The target is a phage tail assembly protein from Negativicutes.

Target sequence: MIIKIKHPLRIQDKEVTELTIDFDKLTGNDFIMAEQEVRAMGDTTPTVFLSMKFQAALAARCLGVPVDDILALPGNDFRSLIVPMTNFLLN

Starting nanobody, numbered sequentially rather than by an antibody scheme: EVQLVESGGGLVRAGGSLRLSCAASLRTSSGVRPSMGWFRQDPGKEREFVAAINWNVDITSYPDSVKGRFTISKDNARNAVYLQMNNLKPEDTAVYYCAVARYIRRTSDSVDYWGQGTQVTVSS

Here is the predicted structure of the unmutated complex.
């Protein structure tokens, strides 16, 4: 899926306004490692799929960026990512 | 653990071309595909960033000193990256190191694993 954002995200030398979230590039281990990462950051959400931090970490793995880059998105752009991520994870 | 195998260095005249290769011996445990890149080092100096590729979205990065002359590419099947170096100049003479990290940035402290290095010598 492709998420459009207004404030560009910098990836290497390029600023992108379209975030390509391709879960076919991930495995179940990426989900487990994303959970471990956010738990280490202090996230205590009981159902991890409802954690916005986990959703950000999973998106960061799709894009090959640190999760902090996703967390630093302006609020409207972050919401543009989180809504489709939530829908994907919960069906 | 990642092991890096570099090749393709050598002696070339100014204006010439070389292609460096680096294959990663991928570890099975994480499933996370690392970012790969190249640094180079003159004796007595710190390693200088040369190129990186974000494996997930195929976005590249180069310093101005090599932009337009050097091209990094990847081969998913071989877990390898290549550095095509065109229009080589004597100042490109250095030991070139393959670099692997989860996120390669322009500084050497961002790198998790280094290759052994391959010498590139550009004669005038």
């Amino acid at each position: 899926m492709i998420i459009k954002i207004k404030h560009p995200l910098r990836i290497q030398d390029k600023e992108v306004t379209e975030l390509t979230i391709d879960f076919d590039k991930l495995t179940g281990n990426d989900f487990i490692m994303a959970e471990q990462e956010v738990r280490a950051m202090g996230d205590t959400t009981p159902t991890v799929f409802l954690s916005m931090k986990f959703q950000a970490a999973l998106a960061a793995r799709c894009l090959g960026v640190p999760v902090d880059d996703i967390l630093a998105l302006p609020g409207n752009d972050f919401r543009s990512l989180i809504v489709p991520m939530t829908n994907f994870l919960l069906n | 653990e990642v092991q890096l195998v570099e090749s393709g260095g050598g002696l070339v005249r100014a204006g010439g071309s070389l292609r460096l290769s680096c294959a990663a011996s991928l570890r099975t445990s994480s499933g996370v595909r690392p970012s790969m890149g190249w640094f180079r080092q003159d004796p007595g100096k710190e390693r200088e960033f040369v190129a990186a590729i974000n494996w997930n979205v195929d976005i590249t990065s180069y310093p101005d000193s090599v932009k337009g002359r050097f091209t990094i590419s990847k081969d998913n099947a071989r877990n390898a990256v290549y550095l095509q170096m065109n229009n080589l100049k004597p100042e490109d003479t250095a030991v070139y190191y393959c670099a692997v990290a989860r996120y390669i940035r322009r500084t050497s402290d961002s790198v998790d694993y280094w290759g052994q290095g391959t010498q590139v010598t550009v004669s005038s």

Every structure and outcome here reflects a computed prediction of the interface, not a laboratory measurement.

The first mutant carries V57L in the binder's CDR2, where Val57 rests against target Ile11 and Leu63. Introduced into the starting design, the change is predicted to impair binding, so the start remains the incumbent. No reliable pose emerges; the longer leucine may fit poorly where valine sits.

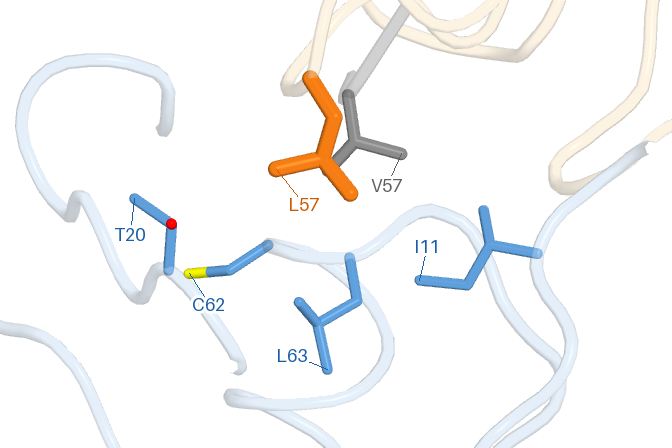
V57L beside target Ile11, Thr20, Cys62 and Leu63, with the old side chain gray, the new one orange and target residues blue. Here and below, any dashes link polar atoms that lie close in one sampled model; the text follows the consensus of the predictions, so the two can differ.

R102S replaces a CDR3 arginine that forms a salt bridge with target Glu37 while lying near the like-charged target Arg61. Given this change, predicted binding drops. The mutant cannot be placed with confidence, and losing the salt bridge may cost more than relieving the repulsion returns.

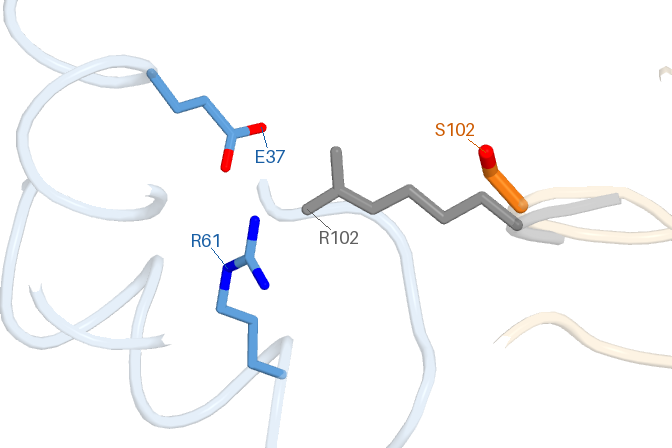
R102S overlaid on the earlier pose, with target Glu37 and Arg61.

N56V and R106G alter CDR2 and CDR3. Binder Asn56 hydrogen-bonds with target Lys25 and Arg61 and lies against Cys62, Leu63 and Gly64, while binder Arg106 pairs with target Asp13. The prediction is a probable loss in affinity. No dependable pose results, and the removal of either polar side chain could be responsible.

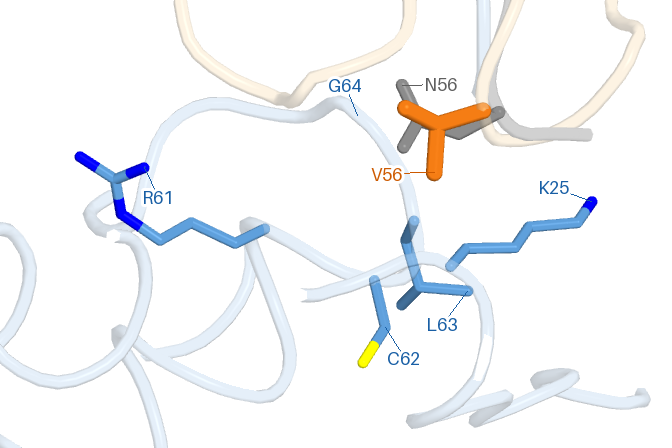
N56V overlaid on the earlier pose, with target Lys25 and Arg61 through Gly64.

N56V, V57L and S61Y all fall in CDR2. Binder Asn56 and Val57 both touch target Leu63, and binder Ser61 contacts target Gln12 and hydrogen-bonds to Asp13. Evaluated together, the changes help predicted binding, and this mutant becomes the incumbent.

The binder shifts: its Val56 meets target Thr20 and Leu63, its Tyr61 covers target Ile11 and Gln12, and its Leu57 only grazes the surface. In CDR1, Val32 gains contact with target Lys25, Leu26 and Asp30, although some contacts elsewhere are lost. N56V and V57L both appear in weaker mutants above, so their effect may depend on the new pose, but no single change can be credited.

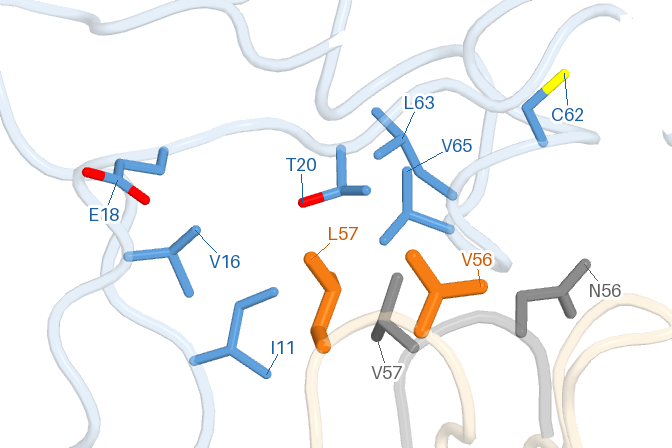
N56V and V57L with nearby target residues, including Ile11, Val16, Thr20 and Leu63.

V32Y enlarges that CDR1 valine, which touches target Lys25, Leu26 and Asp30 and bonds to Asp30 through its own backbone. Next to the incumbent, the mutant is predicted to bind better, and it is carried forward. Tyr32 keeps the hydrogen bond and the packing with target Lys25 and Leu26. Binder Arg27 now reaches target Lys25 and Thr27, and binder Arg105 reaches target Pro66. The ring probably covers the nonpolar parts of this patch more fully than valine.

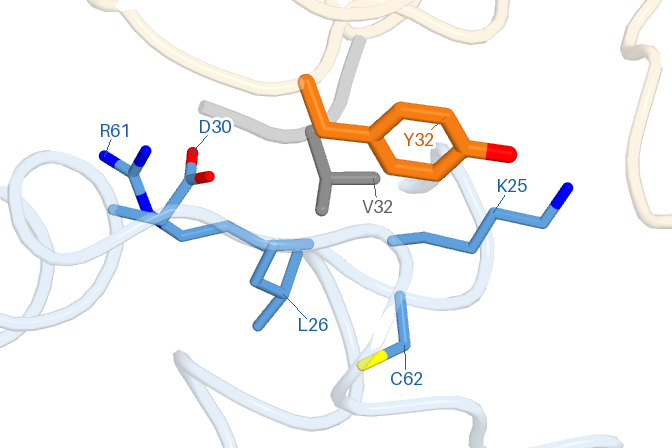
V32Y with target Lys25, Leu26, Asp30, Arg61 and Cys62.

S29Q, T60S and Y103R span all three CDRs. Binder Ser29 and Thr60 merely brush the target, whereas Tyr103 lies on target Val65 and Pro66. The mutant shows sharply reduced predicted binding and no trustworthy pose. A charge on that nonpolar pair is a plausible cause, though it is not tested separately.

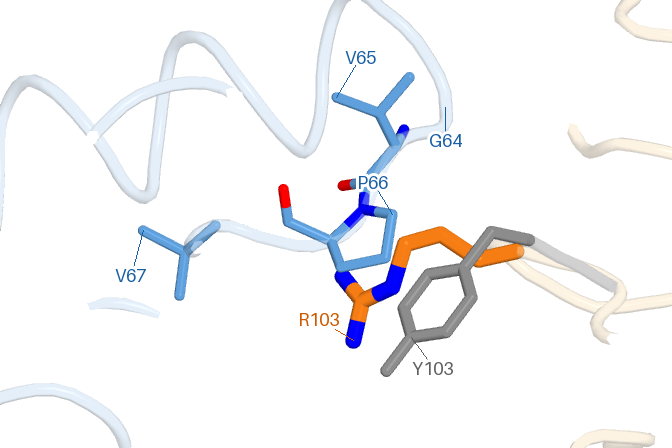
Y103R overlaid on the earlier pose, with target Gly64 through Val67.

Y32F removes the hydroxyl from the binder ring lying against target Lys25 and Leu26. Introduced alone, it has essentially no effect on predicted binding, and the incumbent keeps tyrosine. Phe32 retains those contacts and the backbone bond to target Asp30 and adds Cys62, while binder Arg27 loses its packing. The ring therefore seems to matter more than the hydroxyl.

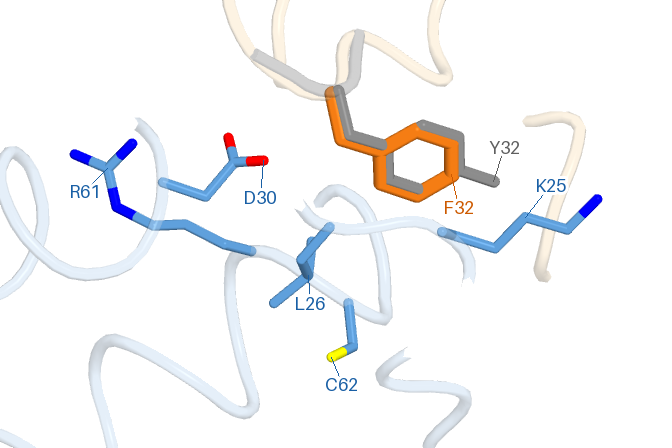
Y32F with target Lys25, Leu26, Asp30, Arg61 and Cys62.

Y61S and T107S replace the tyrosine covering target Ile11 and Gln12 and a CDR3 threonine with no persistent contact. With both changes, modelled binding drops. The pose shifts, and Ser61 again hydrogen-bonds to target Asp13. Binder Arg33 gains a salt bridge with target Asp30, but binder Arg27 and Tyr32 lose their packing against target Lys25. Position 107 still makes no stable contact, so the missing ring at 61 is the likelier cause.

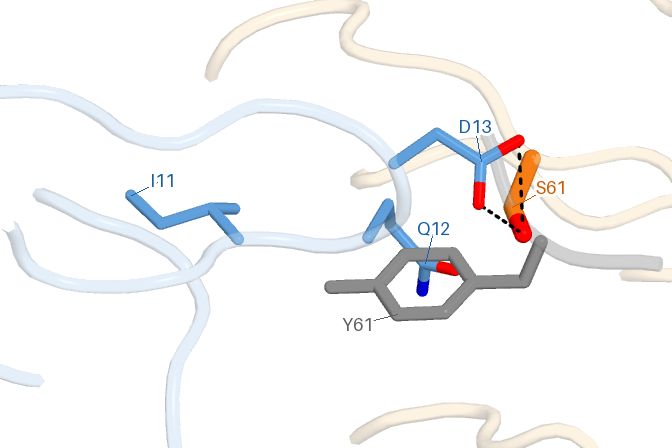
Y61S with target Ile11, Gln12 and Asp13.

V56Y, L57R and Y103F alter three contacting binder residues: Val56 touches target Leu63, the Leu57 backbone now bonds to target Lys14, and Tyr103 covers target Val65 and Pro66. The computed result points to a large loss in affinity. No convincing pose forms. Added bulk or charge in CDR2 may be at fault, but the lost hydroxyl at 103 cannot be excluded.

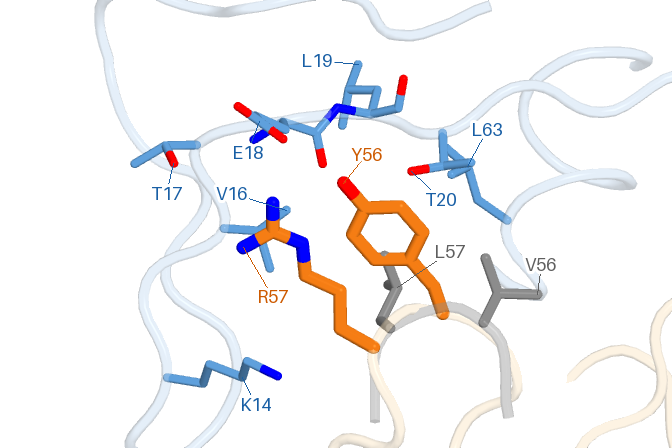
V56Y and L57R overlaid on the earlier pose, with target Lys14, Val16 through Thr20, and Leu63.

R27Q and D58Q remove two binder charges. Arg27 bonds to the backbone of target Asp24 and lies along Lys25 and Thr27, and the backbone of binder Asp58 bonds to target Lys14. On evaluation the pair helps predicted binding and joins the incumbent.

Neither glutamine holds a lasting contact. Binder Leu57 gives up its bond to target Lys14 and settles against Val16 and Leu63, while binder Ile59 loses target Gln12 and binder Tyr61 loses target Ile11. Better nonpolar packing at 57 may contribute, but the contacts do not clearly explain the gain.

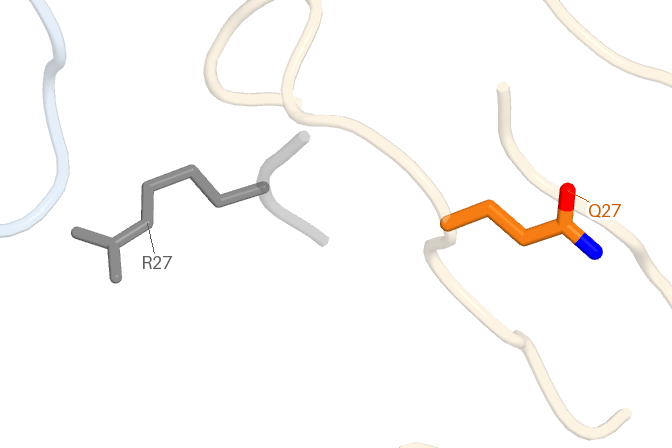
R27Q with the old binder overlaid on the new pose and no target residue close enough to draw.

Y32E, T60Q and Y61L affect CDR1 and CDR2. Binder Tyr32 now contacts target Lys25, Leu26 and Cys62, while binder Thr60 skims target Lys14 and binder Tyr61 rests on target Gln12. Compared with the incumbent, the mutant is predicted to bind far worse, and its placement is uncertain. Losing two rings and putting a negative charge near target Asp30 could both contribute.

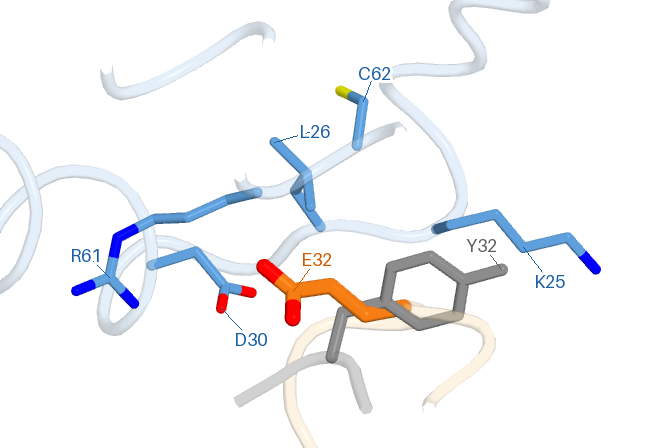
Y32E overlaid on the earlier pose, with target Lys25, Leu26, Asp30, Arg61 and Cys62.

P34T, Y103V and R105N alter binder residues facing one target loop. Pro34 touches target Gly64, Tyr103 covers target Val65 and Pro66, and Arg105 touches target Pro66 and forms a salt bridge with Asp69. The mutant shows greatly reduced predicted binding. In a shifted pose, Thr34 makes only glancing contact, Val103 keeps both partners and Asn105 disengages. The lost salt bridge, the smaller side chain at 103 and a looser CDR1 are all possible causes.

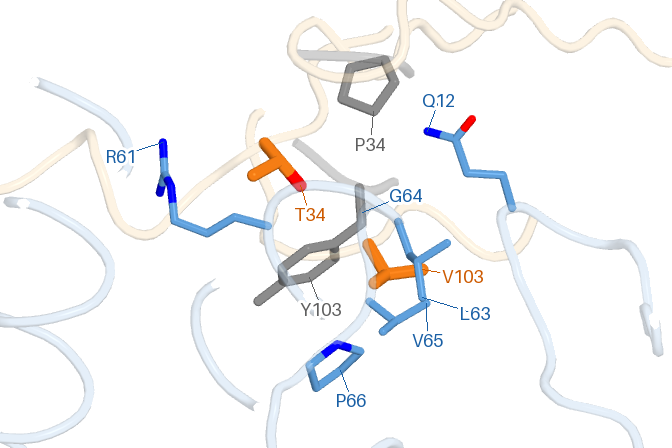
Y103V and P34T with target Gln12, Arg61 and Leu63 through Pro66.

V56M and R102W replace the valine on target Leu63 and the arginine now lying against target Arg61. Introduced together, they severely impair modelled binding and leave no reliable pose. Either side chain may be too bulky. As with R102S, removing the apparent charge repulsion brings no net benefit.

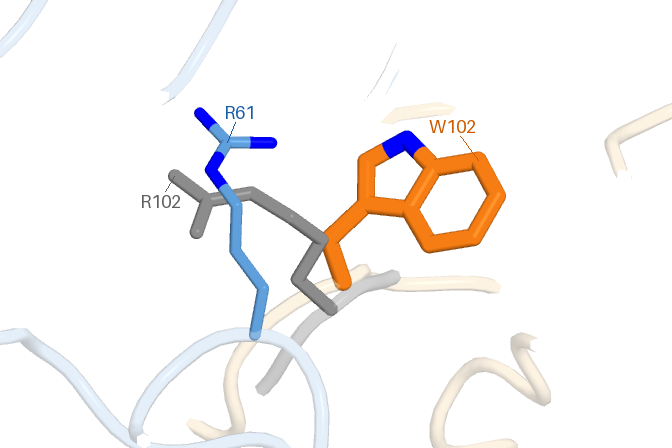
R102W overlaid on the earlier pose, with target Arg61.

S30N and Y103L change a CDR1 serine whose backbone bonds to target Asn29 and the tyrosine over target Val65 and Pro66. Given these changes, predicted binding drops steeply, and the complex is poorly defined. Leucine may be a poor substitute for a flat ring against proline, although S30N could share the blame.

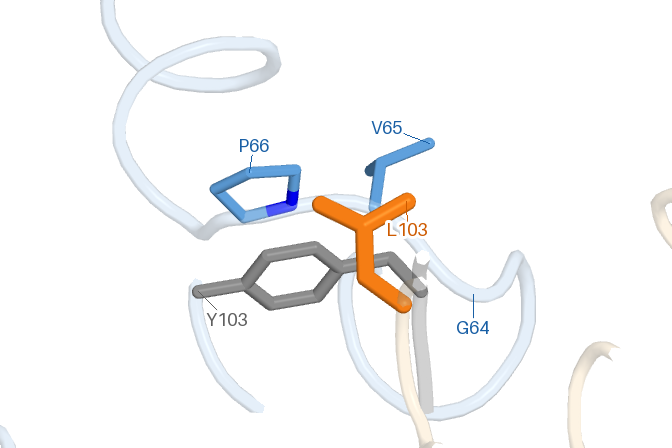
Y103L overlaid on the earlier pose, with target Gly64, Val65 and Pro66.

N54D and I59P lie in CDR2, where Asn54 hydrogen-bonds to the backbone of target Leu63 and Gly64 and Ile59 contacts target Ile11 and Lys14. The expected result is a large loss in affinity. No credible pose is found. Aspartate lacks asparagine's side-chain hydrogen-bond donor and proline constrains the backbone, so either could disrupt this loop's fit.

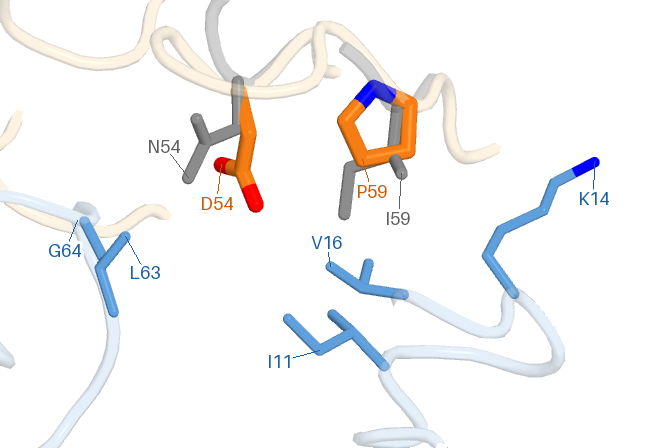
N54D and I59P overlaid on the earlier pose, with target Ile11, Lys14, Val16, Leu63 and Gly64.

Y32H, N54L and Y61S replace the ring on target Lys25, Leu26 and Cys62, the amide bonded to target Leu63 and Gly64, and the ring on target Gln12. Evaluated as a set, they badly hurt predicted binding, and the binder has no well-defined position. Reduced packing and lost hydrogen bonds probably combine, but their shares cannot be separated.

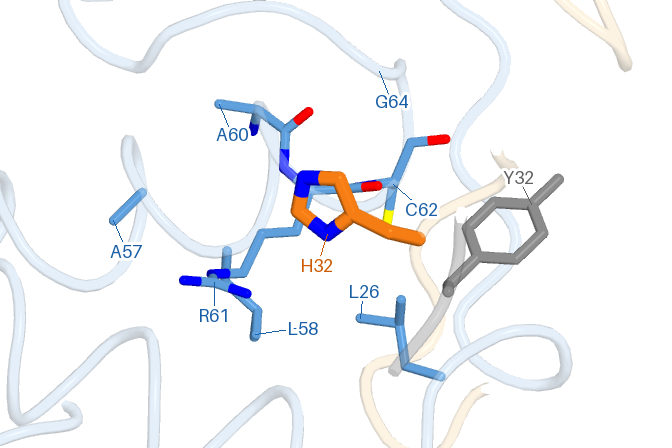
Y32H overlaid on the earlier pose, with target residues including Leu26, Leu58, Arg61 and Cys62.

The best design carries R27Q, V32Y, N56V, V57L, D58Q and S61Y. It is predicted to bind far better than the start, with moderate confidence in the modelled interface.

Final sequence: EVQLVESGGGLVRAGGSLRLSCAASLQTSSGYRPSMGWFRQDPGKEREFVAAINWVLQITYYPDSVKGRFTISKDNARNAVYLQMNNLKPEDTAVYYCAVARYIRRTSDSVDYWGQGTQVTVSS

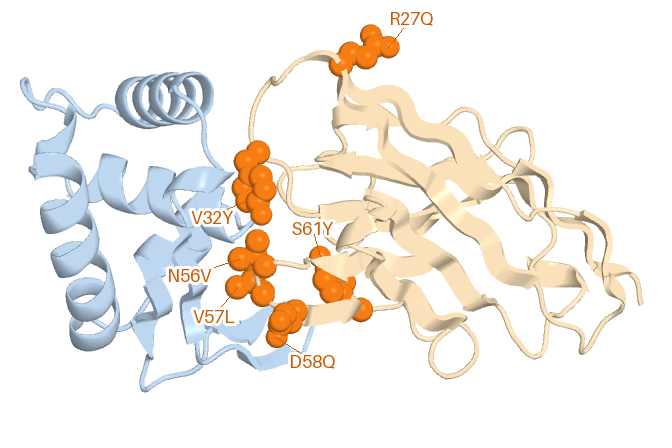
The whole final complex, with the target pale blue, the binder pale orange and side chains that differ from the start as orange spheres.

The predictions favor a binder that covers the target's Leu63 to Pro66 stretch and the patches around Leu26 and Ile11. The clearest preference is for an aromatic ring at binder position 32, where tyrosine and phenylalanine serve about equally against target Lys25 and Leu26. In CDR2, the favored combination has Asn54 bonding to the target backbone, medium-sized aliphatic residues at 56, 57 and 59 facing target Leu63, Val16 and Ile11, and tyrosine at 61 on target Gln12. Leucine at 57 is favored only alongside the other CDR2 changes. The predictions also favor keeping binder Pro34 and Tyr103 on the target loop, Arg105 paired with target Asp69, and Arg102 despite its like-charged neighbor, while positions 27 and 58 need no charge.

Changes to avoid are serine at binder position 102 and, more tentatively because they occur only in combinations, new charges at 32, 54, 57 or 103, bulkier residues at 56 or 102, proline at 59, and loss of the rings at 61 and 103.